Student: The target is a BON domain-containing protein from a Chloroflexota bacterium: MTMTNETVYVPTDEDILESLHTLVRSHDQVRLSRSYFTYTVVSGVVKLVGNVKTPIVRRAFKDGVLQLAGVSAVDDTELYDDETILWAVGKVLPFGIRARLNHGAVALSGALPAGASAEEIVANVGEIPGVRLVTFN

The starting minibinder is: MSARDEYLVREIIRRIERAREREEDLASVFRSLRGFPRRLVEEAFNREFGSFAAMVDMFEERLDEVWQ

What is the site like?

Tutor: A target helix presents Glu83, Leu86, Trp87 and Lys91, flanked by the basic pairs Arg58/Arg59 and Arg98/Arg100. All structures and outcomes here are computed predictions about the interface, not measurements. Each round edits the best design so far, the reference.

Student: What does E23N/A54R do?

Tutor: Binder Glu23 forms a salt bridge with target Arg58 and a backbone hydrogen bond to Arg59, while Ala54 grazes target Leu86 and Ala99. The pair is predicted to weaken binding. No reliable pose emerges to show why.

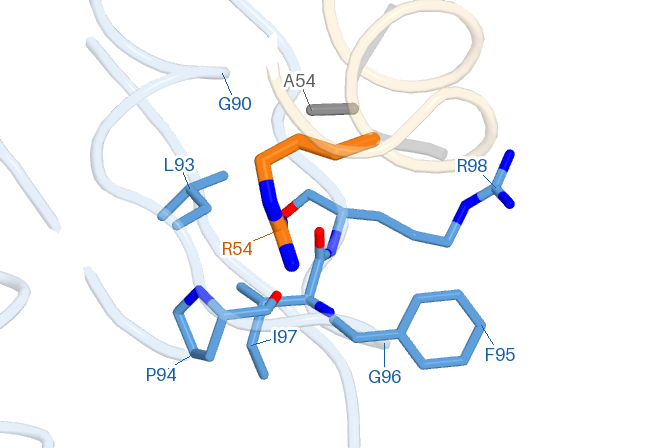
A54R overlaid on the reference pose near target Gly90 and Leu93 to Arg98, with the old side chain gray, the new orange and the target blue. Here and below, any dashes link polar atoms that lie close in one sampled model; the text follows the consensus of the predictions, so the two can differ.

Student: And E23R/M55K?

Tutor: This changes Glu23 again, plus Met55, which rests on target Leu86 and Trp87. The design is predicted to bind worse. Its pose is uncertain, but positive charges may suit neither the arginines nor that nonpolar patch.

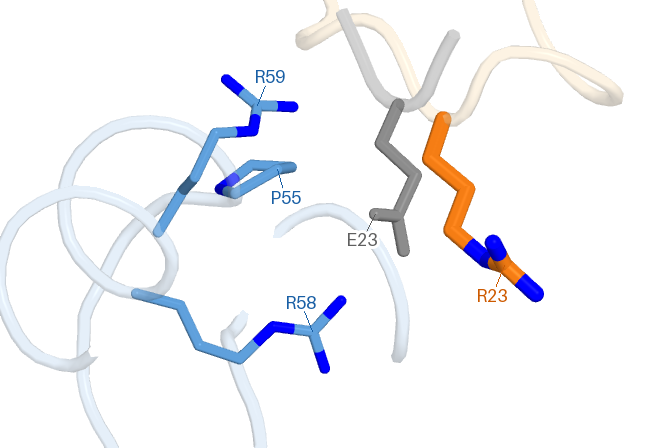
E23R beside target Pro55, Arg58 and Arg59.

Student: What about I16M/E23F?

Tutor: Ile16, in the binder's first helix, touches target Trp87. Replacing it along with Glu23 is computed to be strongly unfavorable. Without a dependable pose, the cause stays open.

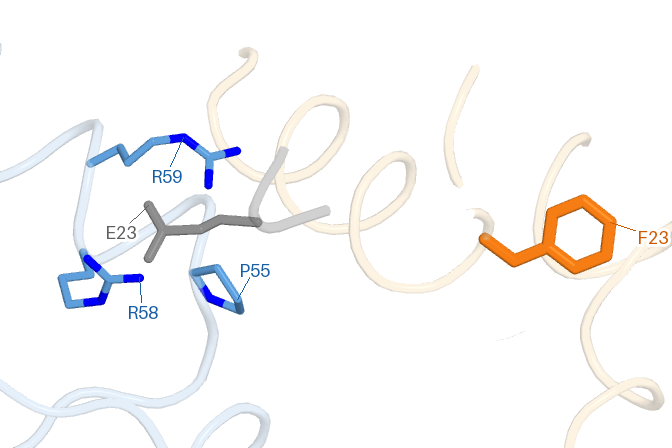
E23F overlaid on the reference pose near target Pro55, Arg58 and Arg59.

Student: How does A54M/M58Q fare?

Tutor: Both sit in the binder's fourth helix, where Met58 contacts target Leu86 and Ala54 hardly reaches it. The design is predicted to bind far better and becomes the reference. Met54 lies against target Leu86, Arg98 and Ala99, while Gln58 keeps the Leu86 contact and hydrogen-bonds to Ala99's backbone. Filling space and adding a polar anchor may both help.

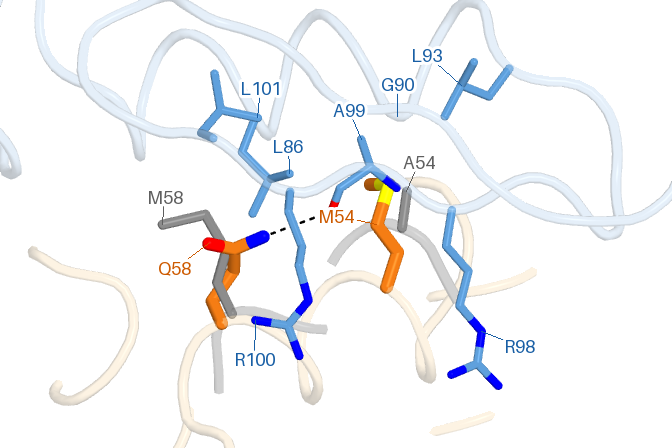
A54M/M58Q with target Leu86 and Arg98 to Leu101.

Student: What follows from E48D/M55F/R62D?

Tutor: Glu48 makes a backbone hydrogen bond to target Lys91, Met55 covers Leu86 and Trp87, and Arg62 has no lasting partner. Together the edits are predicted to strengthen binding greatly, so all carry forward. Asp48 and Phe55 keep those contacts, Asp62 remains unpaired, and binder Val29 now reaches Trp87. An aromatic ring may fit the patch more snugly, though no edit is isolated.

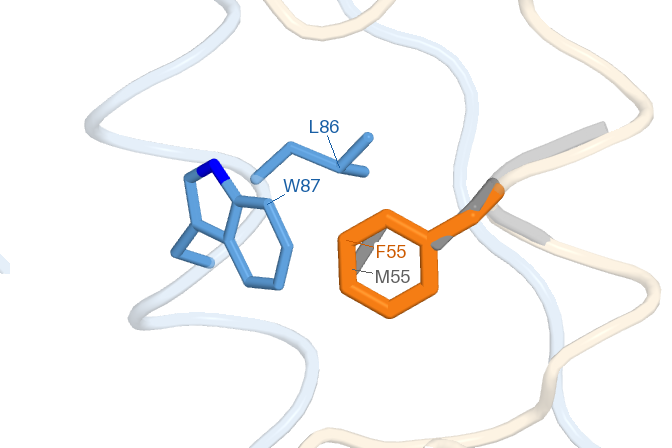
M55F against target Leu86 and Trp87.

Student: And E24Q/D25G/F55V?

Tutor: In the binder's loop, Glu24 brushes target Pro55 and Asp25 leans on Ile56; Phe55 covers Leu86 and Trp87. This variant is predicted to bind far worse, with no trustworthy pose. Glycine may loosen the loop, and valine may leave a gap.

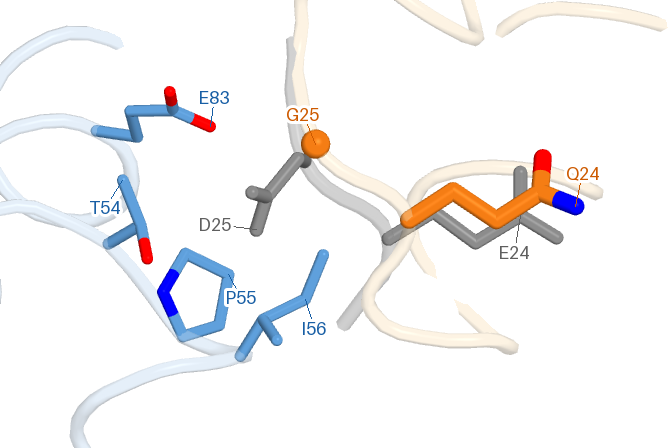
E24Q/D25G near target Thr54, Pro55, Ile56 and Glu83.

Student: What happens with L26T/S51Q?

Tutor: Leu26, in the second helix, contacts target Glu83 and Trp87, while Ser51 skims Phe95. The round is computed to be very unfavorable. Thr26 hydrogen-bonds to both partners and Gln51 to the target's backbone around Phe95, but Asp48 loses its bond to Lys91. New hydrogen bonds may not repay lost nonpolar packing and the cost of shedding water.

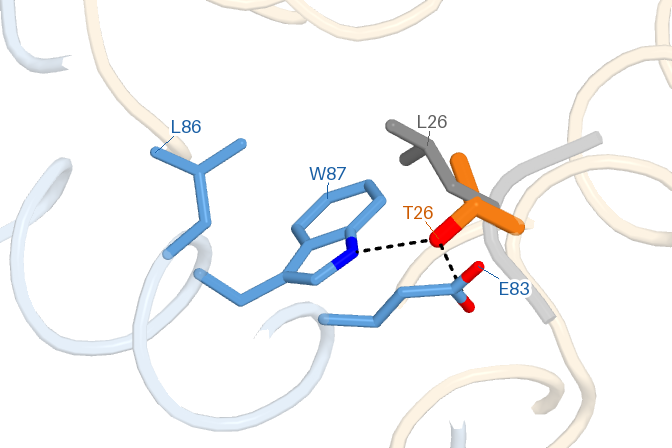
L26T with target Glu83, Leu86 and Trp87.

Student: How about E23N/D48N?

Tutor: Glu23 pairs with target Arg58, and Asp48 bonds to Lys91. Predicted binding is essentially unchanged, so the reference stays. Asn48 only grazes Lys91, but Asn23 touches target Pro55, hydrogen-bonds to Arg58 and Thr84, and keeps the Arg59 bond. These contacts may substitute for the salt bridge, which casts suspicion on A54R in the first round.

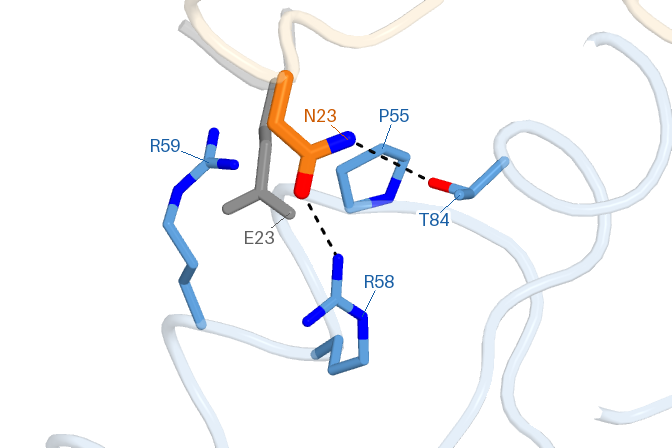
E23N among target Pro55, Arg58, Arg59 and Thr84.

Student: And E24I/D25R?

Tutor: These loop acids lie by target Pro55 and Ile56. Replacing them is predicted to weaken binding. Arg25 still meets Ile56, Ile24 finds no stable partner, and binder Val29 leaves Trp87. Losing negative charge near the target's arginines may contribute.

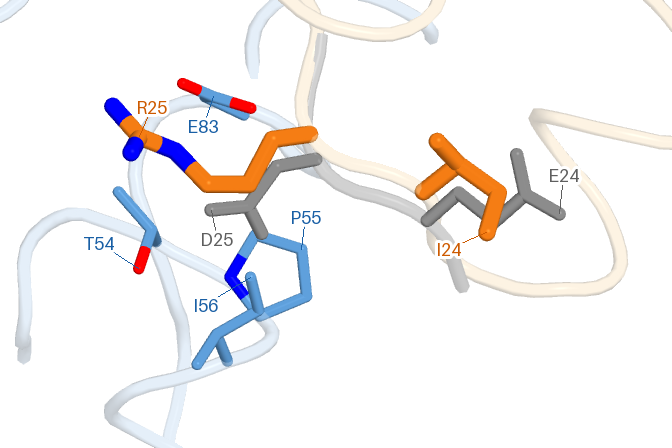
E24I/D25R near target Thr54, Pro55, Ile56 and Glu83.

Student: What does R20L/L63A do?

Tutor: Arg20 rests on target Trp87, close to the like-charged Lys91, while Leu63 makes no consistent contact. The pair is computed to be favorable and gives the new reference. Leu20 keeps the Trp87 contact, plausibly without the repulsion. Binder Gln58 and Glu61 also gain contacts with target Arg100, and Asp62 with Lys53, so Ala63 could be helping indirectly.

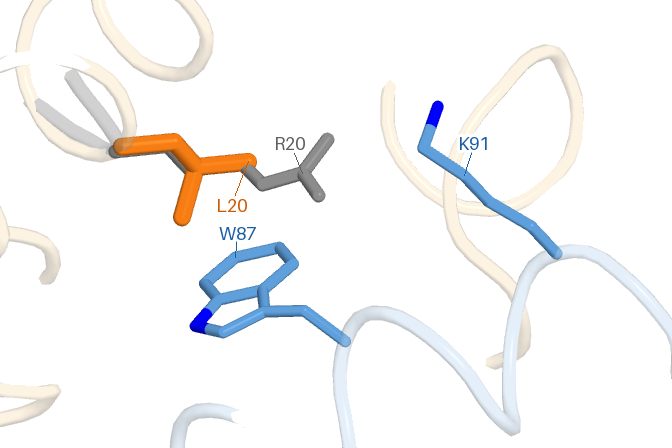
R20L beside target Trp87 and Lys91.

Student: What about M54V/F55L?

Tutor: Met54 spans target Leu86, Arg98 and Ala99, and Phe55 covers Leu86 and Trp87. The result is predicted to bind much worse. Leu55 keeps both partners, but Val54 packs only against Leu86 and Gly90, and Gln58 and Glu61 lose contacts with Arg100. Smaller side chains may reseat the fourth helix.

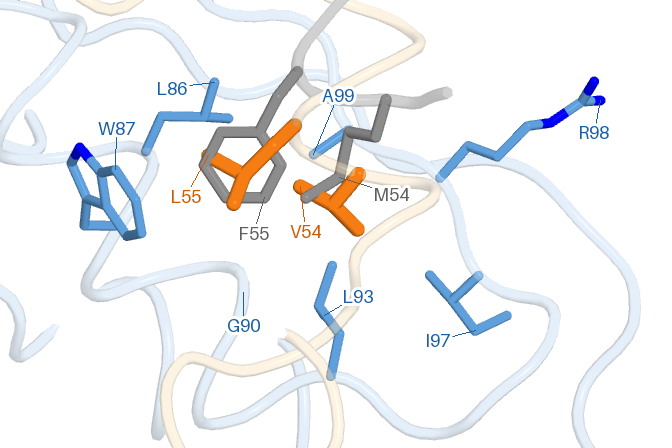
M54V/F55L with target Leu86, Trp87, Gly90, Arg98 and Ala99.

Student: How does E23I/E24W fare?

Tutor: Binder Glu23 holds target Arg58 and Arg59, while Glu24 only skims target Pro55. The change is computed to be highly unfavorable. No convincing pose emerges, but isoleucine's side chain cannot bond to Arg58 as glutamate and asparagine do, which may be part of the cost.

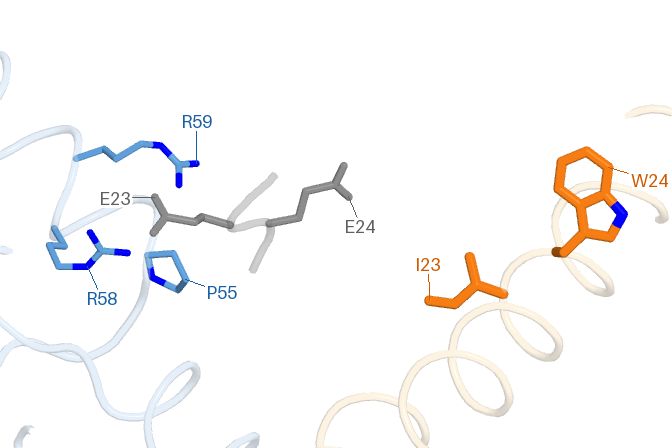
E23I/E24W overlaid on the reference pose near target Pro55, Arg58 and Arg59.

Student: And F55L/V66I?

Tutor: Binder Phe55 lies over target Leu86 and Trp87, while Val66 scarcely reaches target Leu32. Replacing both is predicted to weaken binding sharply. Leu55 retains its partners and Ile66 has no steady one, while some contacts with target Arg100 and Lys53 are lost. Both F55L rounds suggest that the ring helps position the fourth helix, though neither tests it alone.

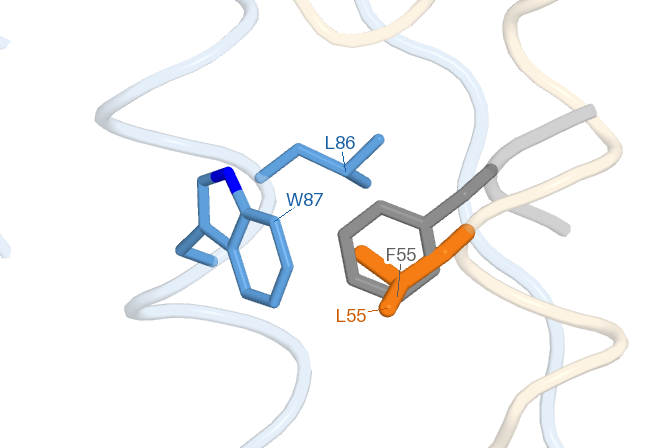
F55L against target Leu86 and Trp87.

Student: What happens with I16V/F55V/D62Q?

Tutor: Ile16 and Phe55 both meet target Trp87, and Asp62 forms salt bridges with target Lys53 and Arg100. This design is predicted to bind far worse. Val16 stays on Trp87, but Val55 merely grazes Leu86, and Gln62 makes no lasting contact. Uncovering the nonpolar patch and giving up the charge pairs could both matter.

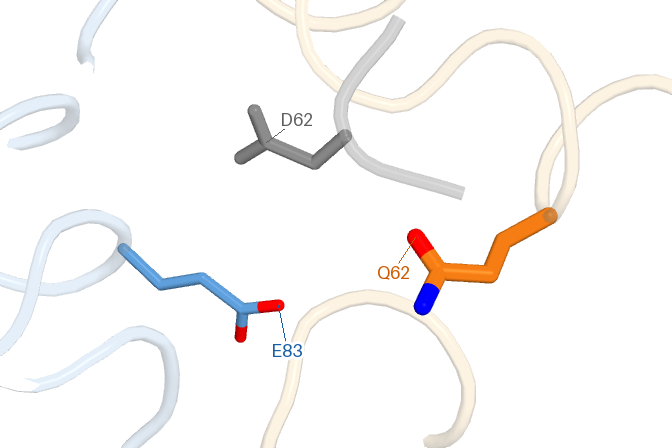
D62Q near target Glu83, with the reference binder overlaid on the variant's pose.

Student: What does L20R/M54A/F55A do?

Tutor: Binder Leu20, Met54 and Phe55 together cover target Leu86 and Trp87, with Met54 extending to Arg98 and Ala99. The combination is computed to be strongly unfavorable. The pose is too uncertain to read, but the alanines probably remove much of the packing, and Arg20 may bring back repulsion from target Lys91.

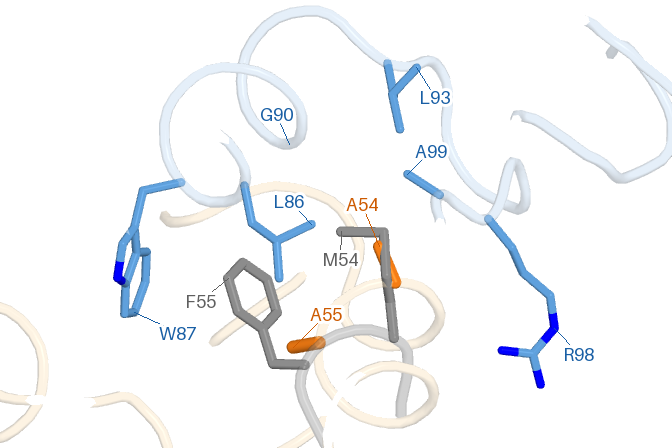
M54A/F55A near target Leu86, Trp87, Arg98 and Ala99.

Student: How about E23I/D25N/F45M?

Tutor: Glu23 pairs with target Arg58, Asp25 rests against Ile56, and Phe45, in the binder's third helix, contacts Trp87. The variant is predicted to bind much worse and has no reliable pose. That fits the other rounds with a nonpolar residue at position 23, though any of these edits could contribute.

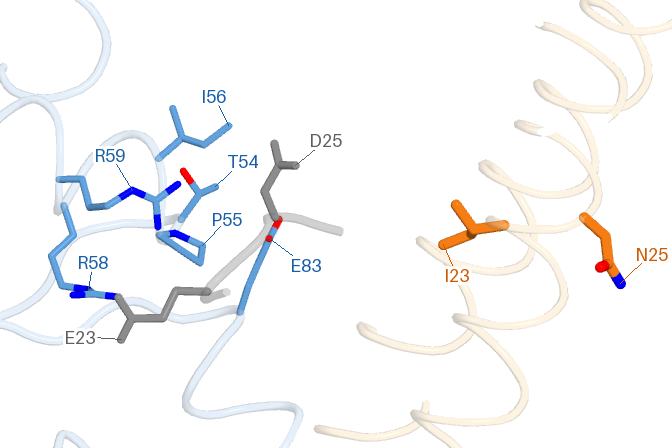
E23I/D25N overlaid on the reference pose near target Pro55, Ile56, Arg58 and Arg59.

Student: Which design comes out best overall?

Tutor: The one carrying R20L/E48D/A54M/M55F/M58Q/R62D/L63A. It is predicted to bind far better than the start, and its interface is modelled with confidence. Its sequence is: MSARDEYLVREIIRRIERALEREEDLASVFRSLRGFPRRLVEEAFNRDFGSFAMFVDQFEEDADEVWQ

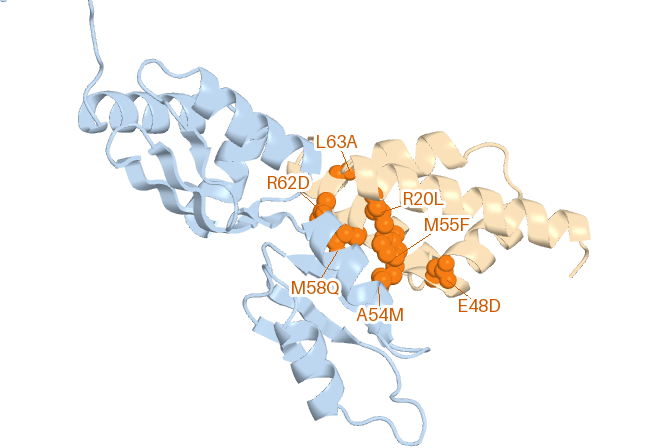
The final complex, with the target pale blue, the binder pale orange and the side chains that differ from the start as orange spheres.

Student: So what does this target want from a binder?

Tutor: The predictions favor a nonpolar cradle for target Trp87, built from binder Ile16, Leu20, Leu26, Val29, Phe45, Phe49 and Phe55. Over target Leu86, they prefer a long nonpolar side chain at binder position 54 and an aromatic ring at 55.

Around that core, they favor acidic or hydrogen-bonding partners for the target's basic residues. Binder Glu23 meets Arg58, where asparagine also appears tolerable, and Asp48 makes a backbone hydrogen bond to Lys91. Binder Gln58 hydrogen-bonds to Arg100 and Leu101's backbone, Asp62 and Glu65 pair with Arg100, and Asp62 also reaches Lys53.

Because the edits come in groups, each preference is an inference. Still, the predictions argue against shrinking binder positions 54 and 55, putting a nonpolar side chain at 23, adding positive charge near the target's arginines and lysines, or trading packing on Trp87 for hydrogen bonds.